# Mutations in a minibinder designed against ribosomal protein L38

The target was 60S ribosomal protein L38 from the Pentapetalae group of flowering plants, a component of the large ribosomal subunit. Its binding site comprised two helical stretches and an adjoining loop, where nonpolar side chains lay among basic and polar ones.

Target sequence: MPKQIHEIKDFLLTARRKDARSVKIKRSKDAVKFKVRCSKYLYTLCVFDTEKADKLKQSLPPGLSVQDL

Starting sequence of the 82-residue binder: NRRRRRRAIKRAVKDILKFILSTLLPGMSEKEKEKVIDDIFDEVEDEEWEEDDDGGSDEEEYQRLLGRMKQRLWRYIERRLA

Modelled complex:
């Protein structure tokens, strides 16, 4: 079941979980969506500031497969 | 000049580390954040002496340095949040 995350802090904490496998990033006109796949859930964060989105991408924990769509 | 390029890359990496610390540990003072980052940088810099001339683009060098510093920073954060 997909779950929505509302804060960058919570997304980073989710992405550092040992069961986090991959992150997909989709850019649109108005927002950048980050989706982290964990064992049970897909967690989604929507970031509206492109500069923050770029920093978040670079801040992701090491060892994750990152796909920037 | 190569030294100026490396300093610019290092500043860019430190900015990302500051972003991580400010996001996950907002109670840290700027002085504490700088100390943690500088300590990590000193450790990584010793390793980089042997890899300083591996070549590659500025982007590849940035990503390699960022990866090494992030690995150590995330370990520090896990201890703080544990």
């Amino acid at each position: 079941m997909p779950k929505q995350i509302h804060e960058i802090k919570d997304f980073l904490l989710t992405a550092r979980r040992k069961d986090a496998r991959s992150v997909k990033i989709k850019r649109s006109k108005d927002a950048v969506k980050f989706k982290v796949r964990c064992s049970k859930y897909l967690y989604t964060l929507c970031v509206f500031d492109t500069e923050k989105a770029d920093k978040l991408k670079q801040s992701l924990p090491p060892g994750l497969s990152v796909q920037d769509l | 000049n190569r030294r100026r390029r490396r300093r610019a890359i290092k500043r860019a990496v430190k900015d990302i580390l500051k972003f991580i610390l400010s996001t996950l540990l907002p109670g840290m003072s700027e002085k504490e954040k700088e100390k943690v980052i500088d300590d990590i940088f000193d450790e990584v810099e010793d390793e980089e002496w042997e890899e300083d001339d591996d070549g590659g683009s500025d982007e590849e060098e940035y990503q390699r340095l960022l990866g090494r510093m992030k690995q150590r920073l995330w370990r520090y954060i896990e201890r703080r949040l544990a």

Nothing here was measured; all structures and outcomes were predicted.

In the starting model, helix 1 of the binder placed Ile16, Phe19 and Ile20 against the target stretch from Lys55 to Ser59, and Thr23 and Leu24 against the stretch from Ile8 to Leu13. On binder helix 4, Tyr62 and Lys70 formed hydrogen bonds around target Gln58, Trp74 lay against the target loop, and Glu78 paired with target Arg16. Each variant was made from, and compared with, the best design at that point, termed the parent sequence. All mutations were in the binder.

## p.Leu24Met and p.Glu78Asp

With p.Leu24Met and p.Glu78Asp, the binder was predicted to bind the target far more readily. Met24 kept the leucine's contacts with target Lys9, Leu12 and Leu13 and added a backbone hydrogen bond to Lys9. The shorter Asp78 retained the salt bridge to target Arg16 but no longer rested against it. Binder Gln71 gained contact with target Pro62, while binder Thr23 lost target Leu12. Flexible methionine may have fitted the nonpolar patch better, although neither mutation was tested alone. This variant became the parent sequence.

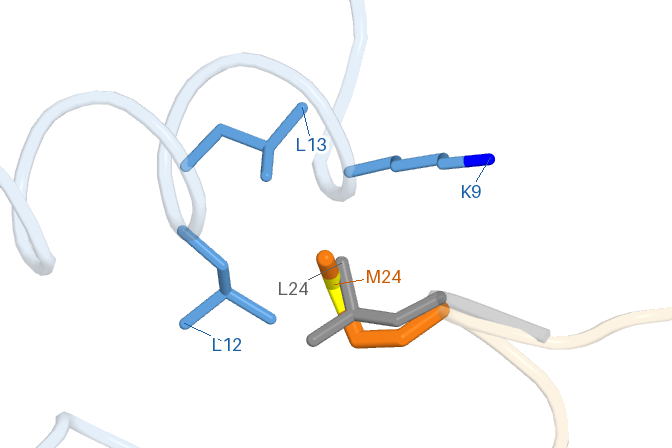
Mutation p.Leu24Met beside target Lys9, Leu12 and Leu13, with the old side chain in gray, the new one in orange and target residues in blue. Here and below, any dashes link polar atoms that lie close in one sampled model; some don't hold up in repeat predictions, and the text doesn't count them.

## p.Ile16Thr, p.Met24Ala and p.Asp78Tyr

After p.Ile16Thr, p.Met24Ala and p.Asp78Tyr, the binder was expected to bind far more loosely, and the parent sequence was kept. The variant could not be placed reliably on the target. Alanine was probably too short to replace methionine against target Leu12 and Leu13, tyrosine had no charge to offer target Arg16, and threonine presented less nonpolar surface to target Lys55 and Gln58.

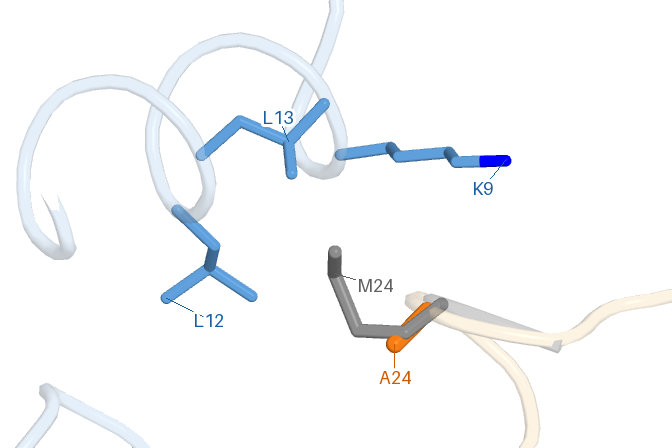
Mutation p.Met24Ala, overlaid on the earlier design's pose, with target Lys9, Leu12 and Leu13.

## p.Phe19Tyr and p.Ile20Val

The computed outcome of p.Phe19Tyr and p.Ile20Val was no real change in binding, and neither was carried forward. Tyr19 still met target Lys55 and Ser59, though no longer Lys52, and Val20 stayed against Ser59. Binder Leu66 gained contact with target Gln58 as binder Lys70 lost target Ser59. Retaining an aromatic ring and a branched aliphatic side chain apparently sufficed.

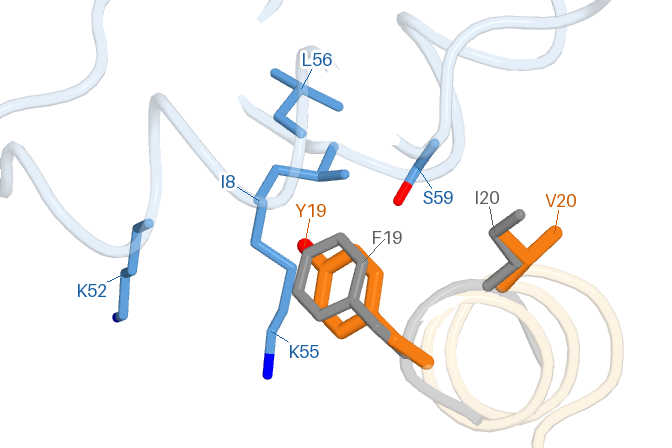
Mutations p.Phe19Tyr and p.Ile20Val with target Ile8, Lys52, Lys55, Leu56 and Ser59.

## p.Leu66His, p.Gln71Ile and p.Trp74Tyr

The variant with p.Leu66His, p.Gln71Ile and p.Trp74Tyr, set against the parent sequence, was a far weaker binder in the prediction and was discarded. Tyr74 preserved most of the tryptophan's contacts but lost target Leu12. Ile71 remained on target Pro62, and His66 hydrogen-bonded to the backbone of target Gln58, a residue the leucine had only grazed. Elsewhere, binder Met24 lost its hydrogen bond, and binder Tyr62 and Lys70 lost some packing. The smaller ring at position 74 may have filled the site less well, but its share of the loss was not isolated.

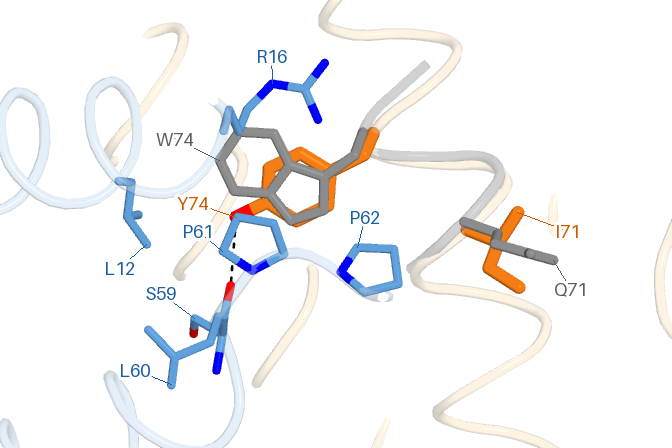
Mutations p.Trp74Tyr and p.Gln71Ile with target Leu12, Arg16 and Ser59 to Pro62.

## p.Ile16Tyr, p.Ile20Thr and p.Arg75Glu

Together, p.Ile16Tyr, p.Ile20Thr and p.Arg75Glu were predicted to render the binder far less potent, so the parent sequence stood. Tyr16 kept the contacts with target Lys55 and Gln58, Thr20 exchanged packing against target Ser59 for a hydrogen bond, and Glu75 lost the arginine's marginal contact with target Arg16. Packing along binder helix 4 also shifted. A polar group at position 20 may have cost more to remove from water than its hydrogen bond repaid, though the other mutations could equally have contributed.

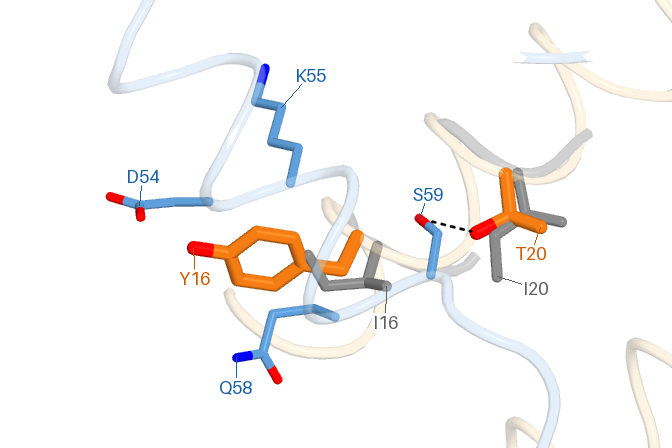
Mutations p.Ile16Tyr and p.Ile20Thr with target Asp54, Lys55, Gln58 and Ser59.

## p.Phe19Gln, p.Lys70Thr and p.Trp74Phe

For p.Phe19Gln, p.Lys70Thr and p.Trp74Phe, the prediction was a far worse binder, which was not retained. No dependable model of the complex emerged. In the parent sequence, Lys70 hydrogen-bonded to the backbone of target Gln58 and Leu60, and Trp74 to that of Ser59. Threonine probably lacked the reach, and phenylalanine the ring NH, to do the same, while glutamine removed the aromatic surface facing target Lys55.

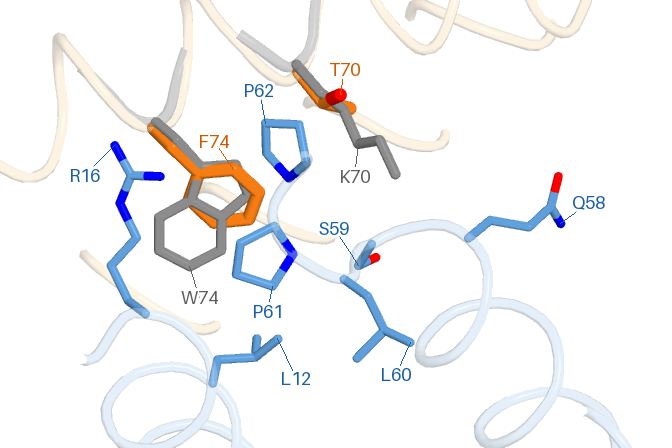
Mutations p.Trp74Phe and p.Lys70Thr, overlaid on the earlier design's pose, with target Leu12, Arg16 and Gln58 to Pro62.

## p.Ile16Leu and p.Trp74Pro

Carrying p.Ile16Leu and p.Trp74Pro, the binder was computed to engage the target far less readily, and both were dropped. Its position on the target was uncertain. Proline removed the indole that had contacted target Leu12, Arg16, Pro61 and Pro62, and may have distorted binder helix 4. The milder change to leucine, facing target Lys55 and Gln58, could not be assessed separately.

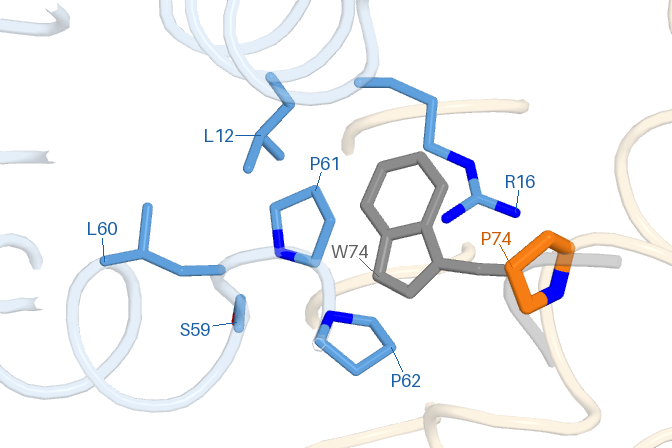
Mutation p.Trp74Pro, overlaid on the earlier design's pose, with target Leu12, Arg16 and Ser59 to Pro62.

## p.Ile20Val, p.Leu66Gly and p.Leu81Phe

After p.Ile20Val, p.Leu66Gly and p.Leu81Phe, modelled binding was far looser, and the parent sequence remained. Val20 still touched target Ser59, Gly66 lost a faint contact with target Gln58, and Phe81 rested on target Lys9, whereas leucine had brushed Leu13. Binder Phe19 shifted its contacts, and binder Met24 lost its hydrogen bond. Because Val20 had been tolerated earlier, helix destabilization by glycine or the bulk of Phe81 seemed the likelier cause.

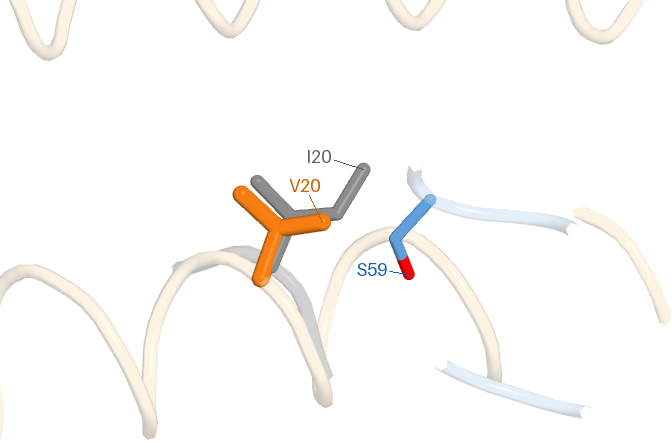
Mutation p.Ile20Val with target Ser59.

## p.Ile16Arg and p.Asp78Gly

The predicted outcome of p.Ile16Arg and p.Asp78Gly was a large loss of binding, and the variant was set aside. No trustworthy binding orientation was found. Arginine would have put positive charge beside target Lys55, where isoleucine had packed, and glycine could not form the salt bridge to target Arg16. Either change plausibly suited this basic surface poorly.

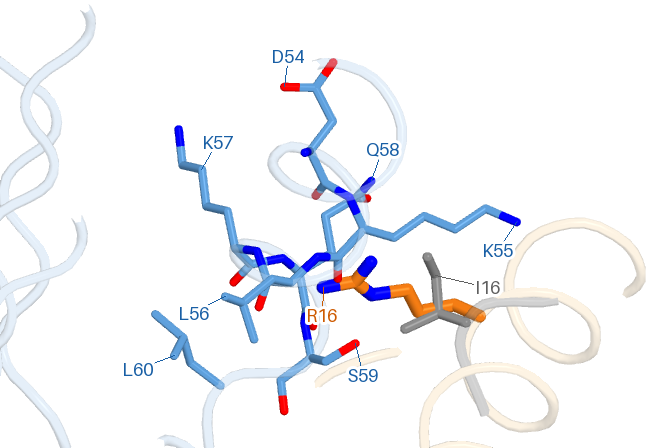
Mutation p.Ile16Arg, overlaid on the earlier design's pose, with target Asp54 to Leu60.

## p.Gly56Leu, p.Glu61Leu and p.Gln71Glu

The variant with p.Gly56Leu, p.Glu61Leu and p.Gln71Glu, compared with the parent sequence, was predicted to be a stronger binder. Binder positions 56, in a loop, and 61, in helix 4, made no lasting target contact before or after, and Glu71 only skimmed target Pro62, against which glutamine had packed. At target Gln58, a hydrogen bond from binder Gln63 and packing by binder Leu66 replaced those of binder Tyr62. These contacts did not clearly explain the gain, which may have been indirect. This variant became the parent sequence.

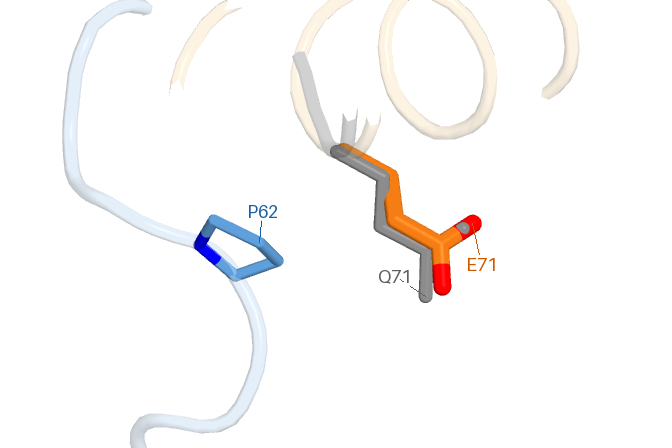
Mutation p.Gln71Glu with target Pro62.

## p.Ile20Leu and p.Asp78Lys

The mutations p.Ile20Leu and p.Asp78Lys were expected to leave the binder far less potent than the new parent sequence and were not adopted. Leu20 met target Ser59 as isoleucine had, but Lys78 replaced the salt bridge with a positive charge close to target Arg16. Repulsion was the most plausible explanation, although a contribution from Leu20 was not excluded.

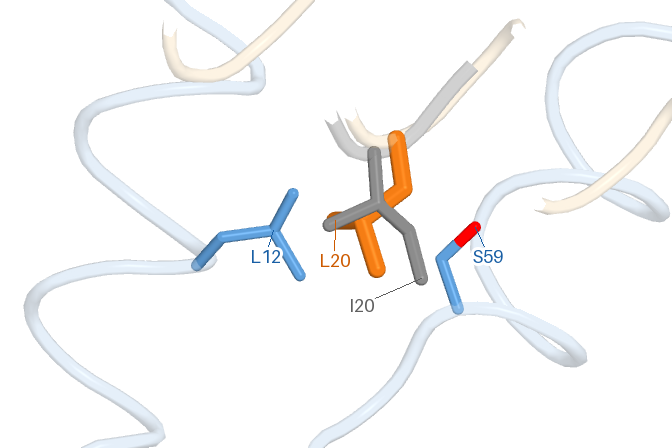
Mutation p.Ile20Leu with target Leu12 and Ser59.

## p.Tyr62Phe and p.Leu66Arg

For p.Tyr62Phe and p.Leu66Arg, the computed result was a worse binder, so the parent sequence was kept. Phe62 lay against target Gln58, which tyrosine had scarcely reached, and Arg66 maintained the leucine's contact there. However, binder Gln63 lost its hydrogen bond to Gln58, and binder Ile16 lost target Lys55. The added packing apparently did not offset these losses.

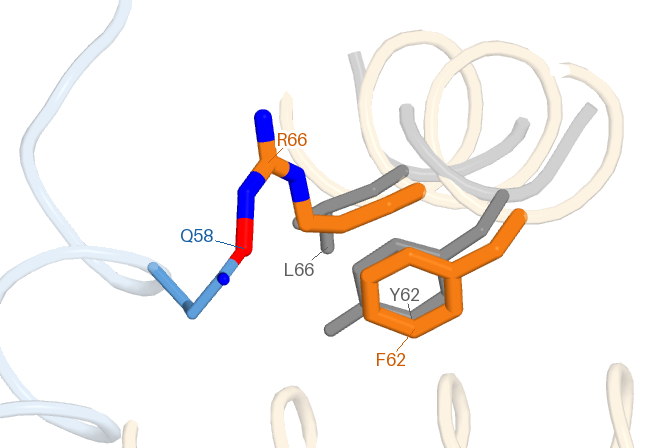
Mutations p.Leu66Arg and p.Tyr62Phe with target Gln58.

## p.Thr23Tyr, p.Met24Tyr and p.Lys70Met

With p.Thr23Tyr, p.Met24Tyr and p.Lys70Met, the binder was predicted to bind far less readily, and the variant was abandoned. Its placement could not be resolved with confidence. Adjacent tyrosines may have crowded target Ile8, Lys9, Leu12 and Leu13, where threonine and methionine had fitted, and Met70 could not donate the lysine's hydrogen bonds to the target backbone.

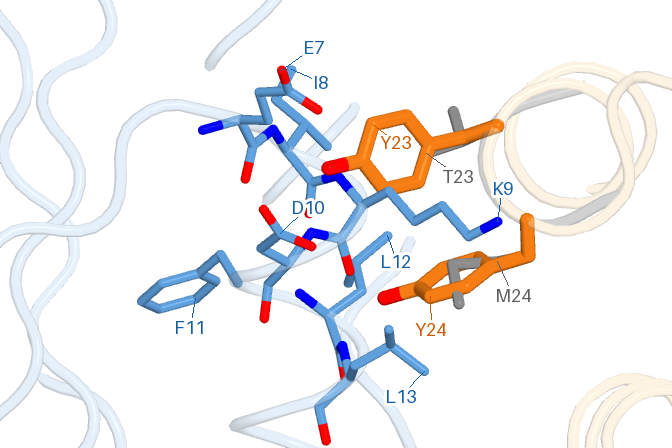
Mutations p.Met24Tyr and p.Thr23Tyr, overlaid on the earlier design's pose, with target Glu7 to Leu13.

## p.Glu30Asp and p.Asp58Ala

After p.Glu30Asp and p.Asp58Ala, the binder was expected to bind as before, and neither was kept. These positions, in binder helices 2 and 4, had no persistent target contact in either form. Binder Tyr62 took over from Gln63 and Leu66 at target Gln58, suggesting that the two arrangements served about equally well.

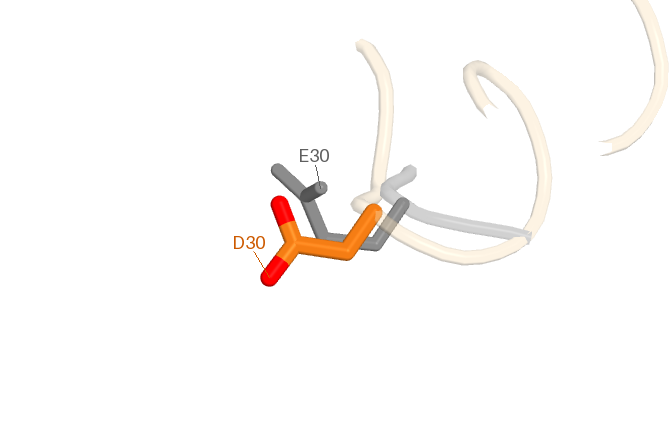
Mutation p.Glu30Asp, with no target residue near enough to be drawn.

## p.Thr23Ile and p.Asp58Ala

The modelled outcome of p.Thr23Ile and p.Asp58Ala was essentially unchanged binding, and the parent sequence stood. Ile23 kept the threonine's contacts with target Ile8 and Lys9 and also reached Leu12, while binder position 58 stayed out of the interface. The extra nonpolar contact brought no evident benefit.

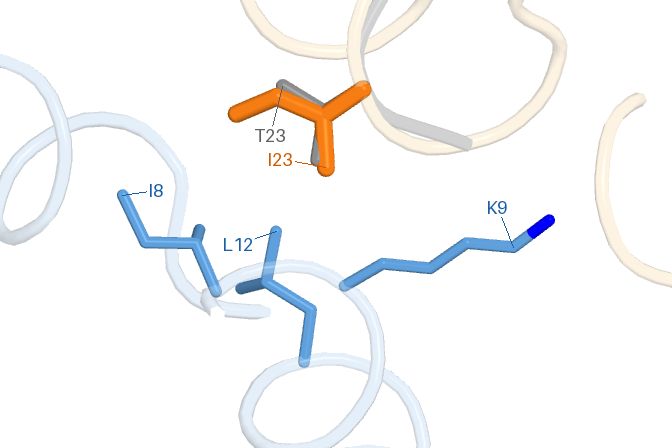
Mutation p.Thr23Ile with target Ile8, Lys9 and Leu12.

## p.Lys18Phe and p.Thr23Ile

The variant with p.Lys18Phe and p.Thr23Ile, set against the parent sequence, was predicted to be an equivalent binder and was not taken forward. Ile23 again added target Leu12, and neither side chain at binder position 18 steadily touched the target. Position 23 thus appeared to accept either a polar or a nonpolar β-branched residue.

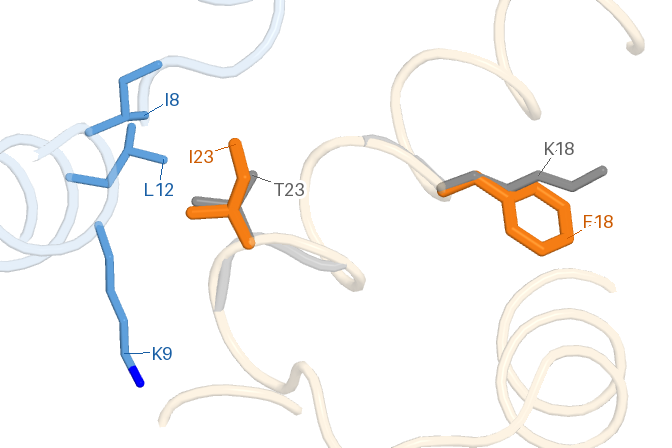
Mutations p.Thr23Ile and p.Lys18Phe with target Ile8, Lys9 and Leu12.

## Final design and the preferences of the site

The best design carried p.Leu24Met, p.Gly56Leu, p.Glu61Leu, p.Gln71Glu and p.Glu78Asp. It was predicted to bind far better than the starting design, and its interface was modelled with confidence.

Final sequence: NRRRRRRAIKRAVKDILKFILSTMLPGMSEKEKEKVIDDIFDEVEDEEWEEDDDGLSDEELYQRLLGRMKERLWRYIDRRLA

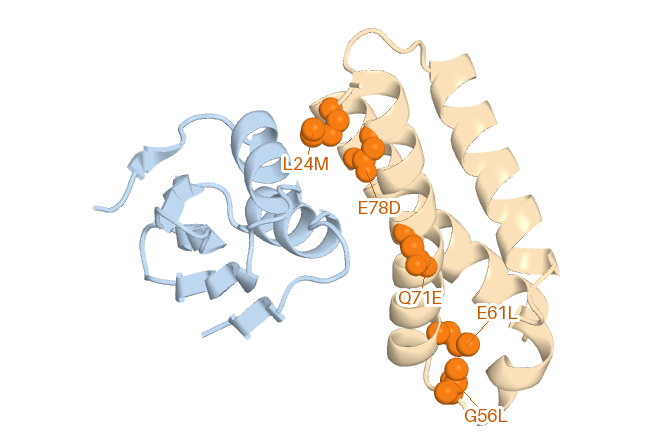
The whole final complex, with the target in pale blue, the binder in pale orange and side chains that differ from the start as orange spheres.

Because mutations always came in groups, preferences at single positions remained inferences. On binder helix 1, the predictions favored a largely nonpolar face: isoleucine at 16, an aromatic ring at 19 and isoleucine or valine at 20 against target Lys55 to Ser59, followed by threonine or isoleucine at 23 and methionine at 24 against target Ile8 to Leu13. On helix 4, they favored Lys70 for hydrogen bonds to the target backbone, Trp74 to span target Leu12 and the loop prolines, and an acidic residue at 78 opposite target Arg16. Target Gln58 could be served by binder Gln63 and Leu66 or by binder Tyr62.

The predictions disfavored variants that replaced binder Ile16, Leu66, Lys70 or Trp74, put alanine or tyrosine at position 24, or removed or reversed the negative charge at position 78.